# Changes to an antibody Fv designed against olivetolic acid cyclase

Target, olivetolic acid cyclase from Cannabis sativa (residues unprefixed): MAVKHLIVLKFKDEITEAQKEEFFKTYVNLVNIIPAMKDVYWGKDVTQKNKEEGYTHIVEVTFESVETIQDYIIHPAHVGFGDVYRSFWEKLLIFDYTPRK

Starting Fv (heavy chain H: and light chain L:, each numbered sequentially): VH: QVQLVESGGGVVRPGRSLRLSCAASGFTLSDYLMNWVRQAPGKGLEWVAYISSYYNITYYRDSVKGRFTISRDDSKNTLYLQMNSLRTEDTAVYYCARITFLVDSDGLLIPLLLVWGLGTTVTVSS VL: DIVMTQSPLSLSVTPGEPASISCRSSQSLSGKNGIVLLDWYLQKPGHSPQLLIYLGSNRLSGVPDRFSGSGSGTEYTLKISRVEAEDVGVYYCMQNLYLPFTFGQGTKLEIK

Backbone model:
């Protein structure tokens, strides 16, 4: 796959585990709506080696190219996800890269 | 009691500019993805542009890109469409419209164009 | 741009009889796992458009059950099982899978 889009996030303290599950269920479903998104995975940090940074979860999305990331960014469903869920996260770190060996 | 009211339409010659306004009441406009949709006389609906609440992401149909600018003024709760270099094919009734996003029990995010303004008429003729 | 083609463009129906409106897209509107990103609108005379059907087949709250939507891929249909006088207006399909969003050219429904 050509480009990996990583979202590393920290939820606000008041967000419950049920709300986090809703968040990820809804995000993952974007793959069914936004043609540019090829695969979505998410998970919780299992080793916690950088626990003091506060980030707890990661999302990984696969895109065919940098150009298709722009299609995703401007897509109303992605924009709408932000509108609904932006109050859930305290901070995000976003990385887009082309995998290399 | 949610309402959208457009204004600023009129008759102009090709090449001129016009600015449309859409006053929102009953909700905070900057919290929603907002759109302009137009309808030429005797023709169907044509989506024109949107602006997001989050990061002010904008998108335009190709035929207006570079000529039209969507924007908003949060202090006035008002959406704008600045239309430059107007052409006769831009003649239409212009609607502003609000998308409402619903999340169903399966986690599906559903964009719905539920709230439409009354429309304002733009006529571009020589 | 995705071209949405409606047929017929005009339809005259006796009250109580069924009506059927078709919408063809230039590309498939079926998302992954079969989700259909097509909406149906009604614009009554002198009014702004109003949403009837979303995601191909889901009726918006308050829309009578005589309206039904179906289809997949490139072919979609709106059916009215028994047309009533209040159903008069222009019907539009709209796709919201690809940018820019595009509408069909409309189907005018009239009562005989």
């Amino acid at each position: 796959m050509a480009v990996k889009h990583l979202i590393v996030l920290k939820f606000k303290d008041e967000i419950t585990e049920a709300q986090k599950e809703e968040f990820f269920k809804t995000y993952v479903n974007l793959v069914n709506i936004i043609p540019a998104m090829k695969d979505v995975y998410w998970g919780k940090d299992v080793t916690q080696k950088n626990k003091e940074e506060g980030y707890t979860h990661i999302v990984e999305v696969t895109f065919e190219s940098v150009e298709t990331i722009q299609d995703y960014i401007i897509h109303p469903a992605h924009v709408g996800f932000g509108d609904v869920y932006r109050s859930f996260w305290e901070k995000l770190l976003i990385f887009d890269y082309t995998p290399r060996k | 009691q949610v309402q959208l009211v457009e204004s600023g339409g009129g008759v102009v010659r090709p090449g001129r500019s016009l600015r449309l306004s859409c006053a929102a009441s009953g909700f905070t406009l900057s919290d929603y993805l907002m759109n302009w949709v137009r309808q030429a006389p005797g023709k169907g609906l044509e989506w024109v542009a949107y602006i997001s609440s989050y990061y002010n992401i904008t998108y335009y149909r190709d035929s207006v890109k570079g000529r039209f600018t969507i924007s908003r003024d949060d202090s006035k709760n008002t959406l704008y469409l600045q239309m430059n270099s107007l052409r006769t094919e831009d003649t239409a009734v212009y609607y502003c419209a609000r998308i409402t996003f619903l999340v169903d029990s399966d986690g599906l995010l559903i964009p719905l164009l539920l709230v439409w303004g009354l429309g304002t008429t733009v006529t571009v003729s020589s | 741009d995705i071209v949405m083609t409606q047929s017929p463009l005009s339809l005259s129906v006796t009250p109580g009889e069924p009506a059927s409106i078709s919408c063809r897209s230039s590309q498939s509107l079926s998302g992954k796992n079969g989700i259909v990103l097509l909406d149906w609108y009604l614009q009554k005379p002198g009014h702004s458009p109003q949403l009837l059907i979303y995601l191909g087949s889901n009726r918006l709250s308050g829309v009578p059950d005589r309206f039904s939507g179906s289809g997949s891929g490139t072919e979609y249909t709106l059916k009215i099982s028994r047309v009533e006088a209040e159903d008069v207006g222009v019907y539009y399909c709209m796709q919201n899978l690809y940018l820019p969003f595009t509408f069909g050219q409309g189907t005018k429904l009239e009562i005989k």

All structures and binding effects were computed predictions, not measurements.

## 1. H:107 and L:98

The first variant changed G to L at position H:107 and Y to R at position L:98. The glycine's backbone had hydrogen-bonded to N29, and the tyrosine had rested against P35. This binder was predicted to bind about as strongly as the starting design, which remained the incumbent. H:L107 added contacts with E22 and K25, and L:R98 still reached P35. Hydrogen bonds lost elsewhere, to K25 and H75, may have offset the added packing.

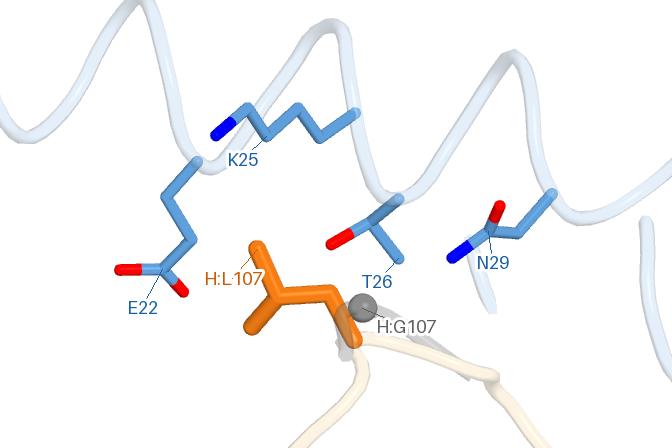
G to L at H:107 beside E22, K25, T26 and N29, with the old residue gray, the new orange and the target blue. Dashes in these pictures mark polar contacts in a single prediction; some don't hold up in repeat predictions, and the text doesn't count them.

## 2. H:107 and L:32

G to N at position H:107, beside N29, accompanied K to R at position L:32, where lysine had touched V31 and N32 and bonded to the M37 backbone. Predicted affinity increased, and both changes were kept. H:N107 added packing against K25 and T26, while L:R32 hydrogen-bonded to the backbones of V31, P35 and M37, despite the nearby positive charge of K38. Either set of contacts could have contributed.

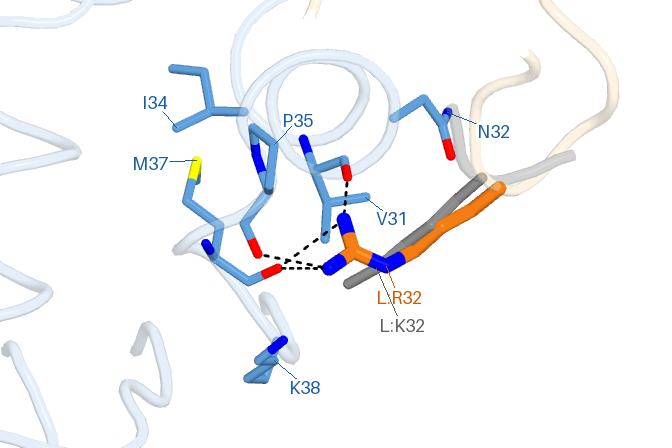
K to R at L:32 with V31, N32, P35, M37 and K38.

## 3. H:31 and H:107

D to S at position H:31 replaced a residue that grazed D83, and N to L at position H:107 replaced one lying against K25 and T26. Once both were made, the modelled interaction was essentially preserved, and the incumbent stayed. Serine also grazed D83, while leucine touched E22 and K25 and kept the N29 bond. Because that bond used the binder's backbone, it probably tolerated different side chains.

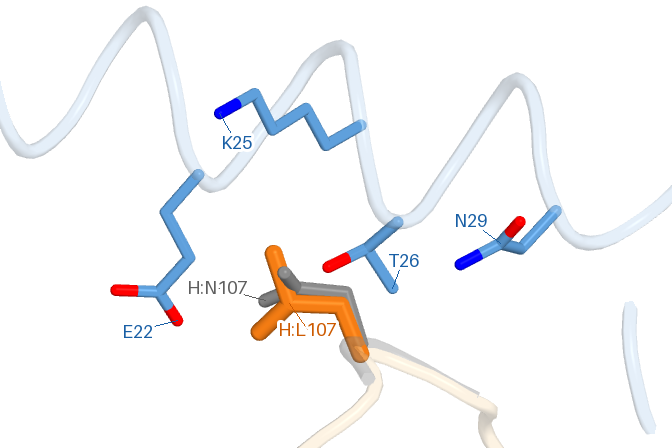
N to L at H:107 with E22, K25, T26 and N29.

## 4. H:59 and L:98

Y to L at position H:59 and Y to Q at position L:98 removed rings that touched I74 and P35, respectively. The pair compromised predicted affinity and was dropped. Leucine still met I74, but glutamine made no lasting contact, and H:Y50 and H:F101 lost P76. Reduced cover of the two prolines was a plausible cause, although neither change was tested alone.

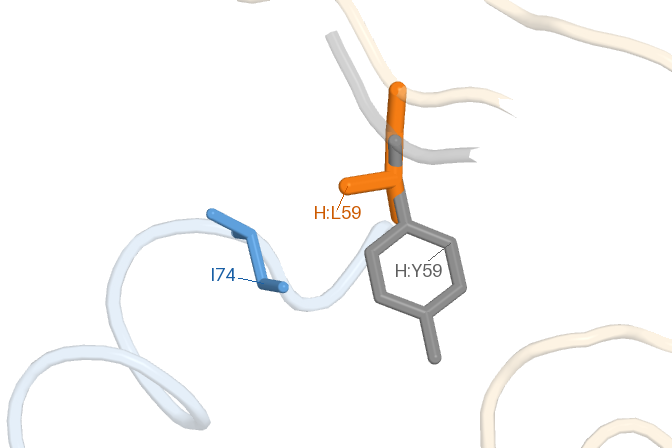
Y to L at H:59 beside I74.

## 5. H:107 and H:113

N to L at position H:107, against K25 and T26, was combined with L to F at position H:113, which had no stable target contact. This binder was expected to bind about as tightly as the incumbent and was not adopted. H:L107 spanned E22, K25 and T26, while H:F113 stayed off the target. Extra hydrocarbon beside these polar residues apparently offered little.

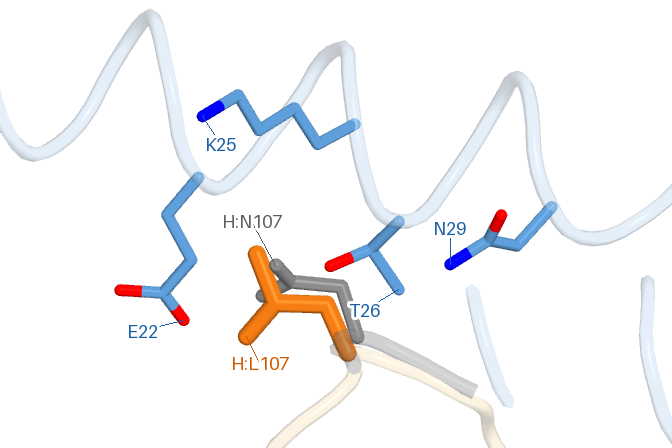
N to L at H:107 near E22, K25, T26 and N29.

## 6. H:52 and L:32

This variant changed S to T at position H:52, against V79, and R to K at position L:32, which had bonded to the V31, P35 and M37 backbones. Computed affinity was roughly maintained, leaving the incumbent in place. Threonine still touched V79, and lysine bonded to the M37 and K38 backbones, suggesting that either long hydrogen-bond donor could serve there.

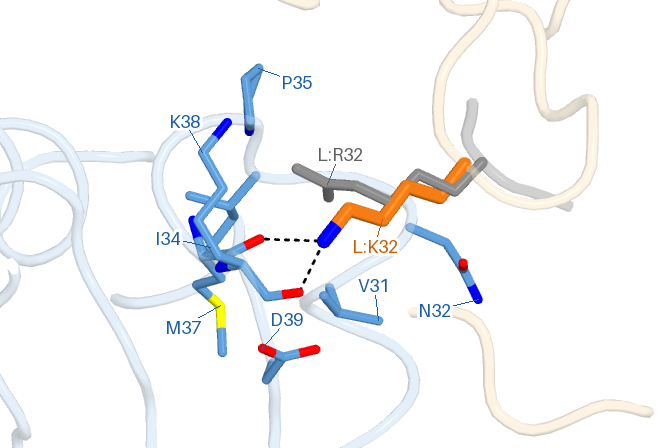
R to K at L:32 with V31, P35, M37 and K38.

## 7. H:108 and L:33

L to G at position H:108 and N to K at position L:33 altered residues touching I33 and N32, respectively. With both made, the predicted interaction was undermined, and neither was kept. Lysine retained N32, but glycine only brushed T26 and N29. Neighbouring H:D106 lost its N29 bond and H:N107 lost K25, so glycine's flexibility may have unsettled the CDR-H3 loop.

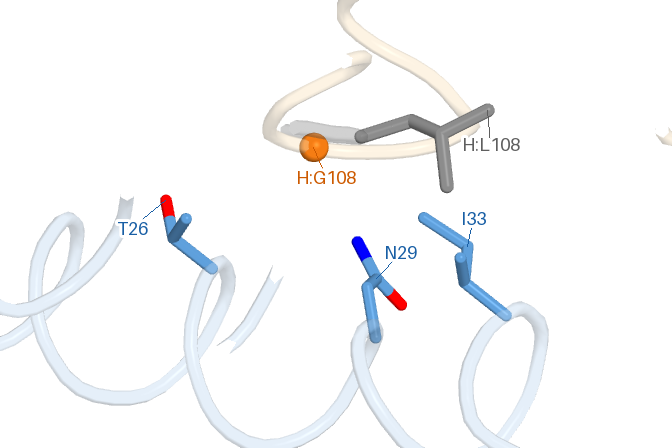
L to G at H:108 with T26, N29 and I33.

## 8. L:33 and L:101

N to Q at position L:33, beside N32, came with F to Y at position L:101, against P76. The changes largely spared predicted affinity, and the incumbent stood. Both new residues kept the same partners, consistent with retaining an amide at one site and an aromatic ring at the other.

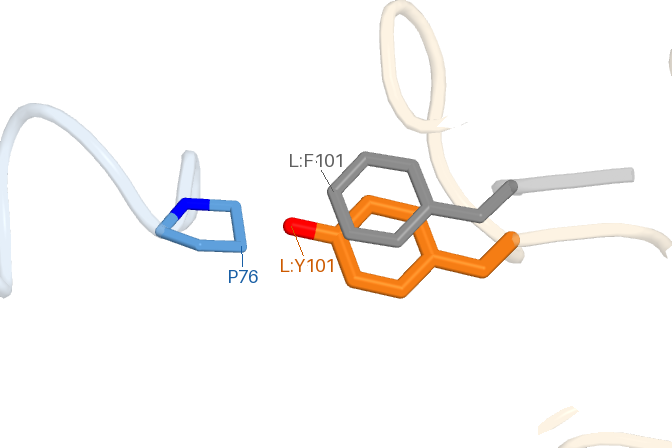
F to Y at L:101 beside P76.

## 9. H:52 and H:55

In CDR-H2, S to A at position H:52 accompanied Y to M at position H:55. Serine had touched V79, whereas tyrosine had no consistent partner. This binder was predicted to bind more strongly and became the incumbent. Alanine kept V79, methionine reached H78, and H:Y54 gained V79 and G82. A small nonpolar residue against valine, or a flexible one reaching H78, may have seated the loop better.

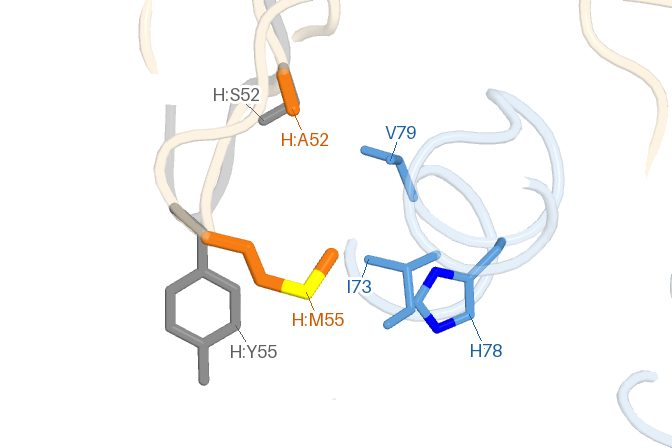
S to A at H:52 and Y to M at H:55 with I73, H78 and V79.

## 10. H:56 and L:35

N to G at position H:56, which lacked a stable contact, was paired with I to V at position L:35, which touched N32. Modelled affinity stayed about level, and neither change was retained. Glycine remained off the target and the shorter valine lost N32, suggesting that this contact was dispensable.

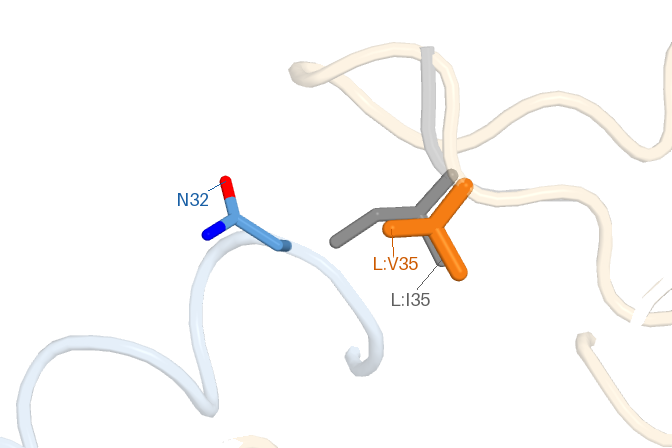
I to V at L:35 with N32.

## 11. H:108 and L:33

L to S at position H:108, against I33, joined N to K at position L:33, which now hydrogen-bonded to N32. After these changes, the predicted interaction was broadly preserved, and the incumbent remained. Serine only skimmed N29 and I33, while lysine lay against N32. The contrast with variant 7 pointed to glycine's flexibility more than to the missing leucine, although the incumbents differed.

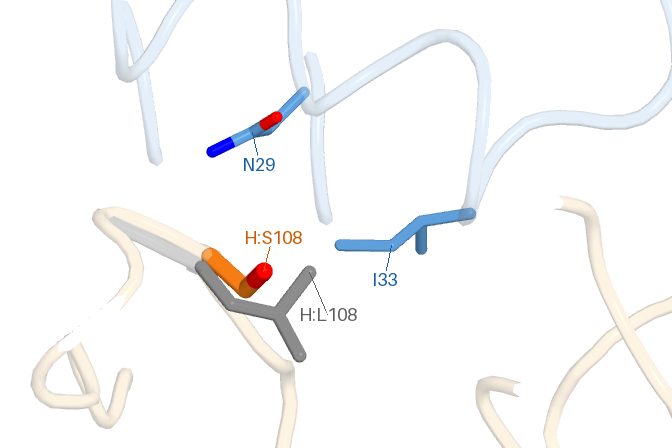
L to S at H:108 with N29 and I33.

## 12. H:55 and L:33

M to Y at position H:55 replaced the residue touching H78, and N to K at position L:33 replaced the one bonded to N32. The pair left computed affinity about unchanged and was not carried forward. Tyrosine lost H78, and lysine touched N32 without the hydrogen bond, so neither lost interaction appeared essential.

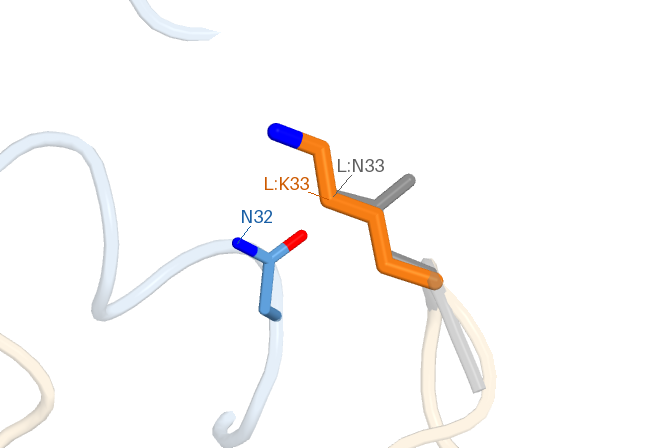
N to K at L:33 beside N32.

## 13. H:50 and H:57

This variant changed Y to L at position H:50 and I to F at position H:57. Tyrosine had bonded to the I74 backbone and covered P76, while isoleucine had touched I73 and I74. The binder was predicted to bind more weakly and was discarded. Leucine, with neither hydroxyl nor ring, lost both interactions, and phenylalanine met I74 and V79. H:L33 also lost P76 and V79, so the missing tyrosine or the bulkier phenylalanine may have disturbed this hydrophobic patch.

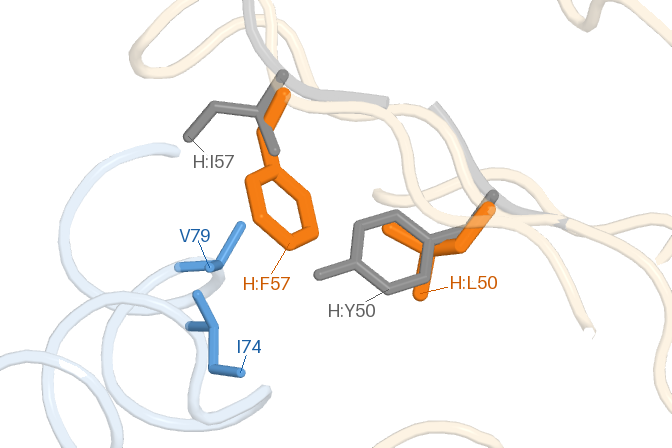
Y to L at H:50 and I to F at H:57 with I74 and V79, the old binder overlaid on the new pose.

## 14. L:35 and L:96

I to V at position L:35, against N32, accompanied N to L at position L:96, which grazed H75. Predicted affinity decreased, and the incumbent was retained. Valine lost N32, leucine scarcely reached P76, and heavy-chain contacts with P76 and V79 disappeared. Since variant 10 had tolerated the valine, an indirect effect of L:L96 seemed more likely, though it was not isolated.

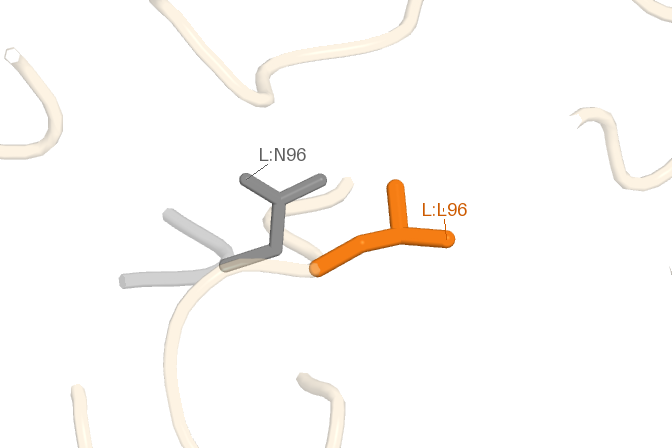
N to L at L:96, with no target residue near enough to draw.

## 15. H:100 and L:35

T to N at position H:100, which had no persistent target contact, was combined with I to V at position L:35, beside N32. Once both were made, the modelled interaction was strengthened, and this variant became the incumbent. Neither new residue engaged the target steadily, so the contacts did not explain the gain.

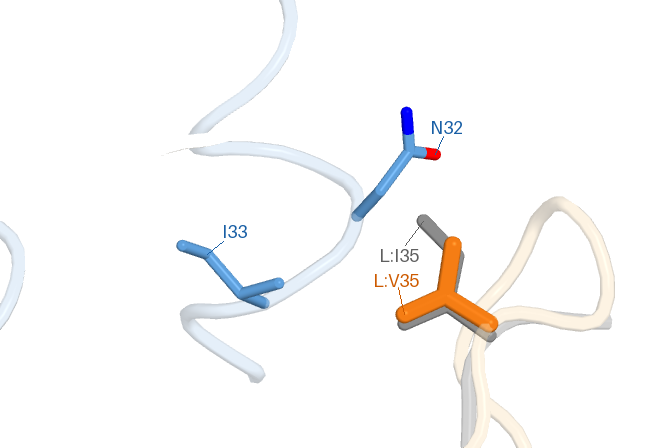
I to V at L:35 with N32 and I33.

## Final design

Variant 15 was the best overall and was predicted to bind far better than the start. It carried the new residues H:A52, H:M55, H:N100, H:N107, L:R32 and L:V35.

Final sequence: VH: QVQLVESGGGVVRPGRSLRLSCAASGFTLSDYLMNWVRQAPGKGLEWVAYIASYMNITYYRDSVKGRFTISRDDSKNTLYLQMNSLRTEDTAVYYCARINFLVDSDNLLIPLLLVWGLGTTVTVSS VL: DIVMTQSPLSLSVTPGEPASISCRSSQSLSGRNGVVLLDWYLQKPGHSPQLLIYLGSNRLSGVPDRFSGSGSGTEYTLKISRVEAEDVGVYYCMQNLYLPFTFGQGTKLEIK

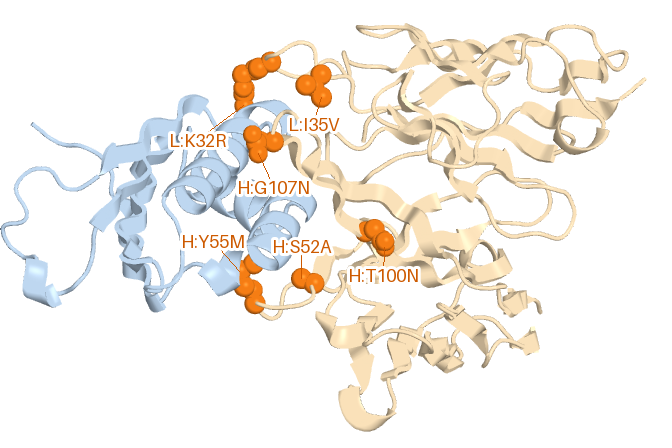
The final complex, with the target pale blue, the binder pale orange and side chains differing from the start as orange spheres.

## What the predictions favored

The predictions favored nonpolar cover of I74, P76 and V79. This came from aromatic rings at H:50, H:54, H:59, H:101 and L:101, aliphatic side chains at H:33, H:57 and L:99, and a small residue at H:52. H:L109 covered A77, G80 and F81, while L:L97 and L:Y98 covered P35.

Around this core, the favored designs hydrogen-bonded to the target backbone through H:Y50 and a long donor, arginine or lysine, at L:32. They also held N29 through the backbone of H:106 and H:107. Positions H:107 and L:33 accepted several side chains, and every gain came from a pair of changes, so no single residue earned the credit.

The combinations to avoid were those that put glycine at H:108 or leucine at L:96, removed the H:59 and L:98 rings together, or replaced H:Y50 while enlarging H:57. Each lowered predicted affinity, and each gave up some packing on P76, although such a loss was sometimes tolerated in other variants.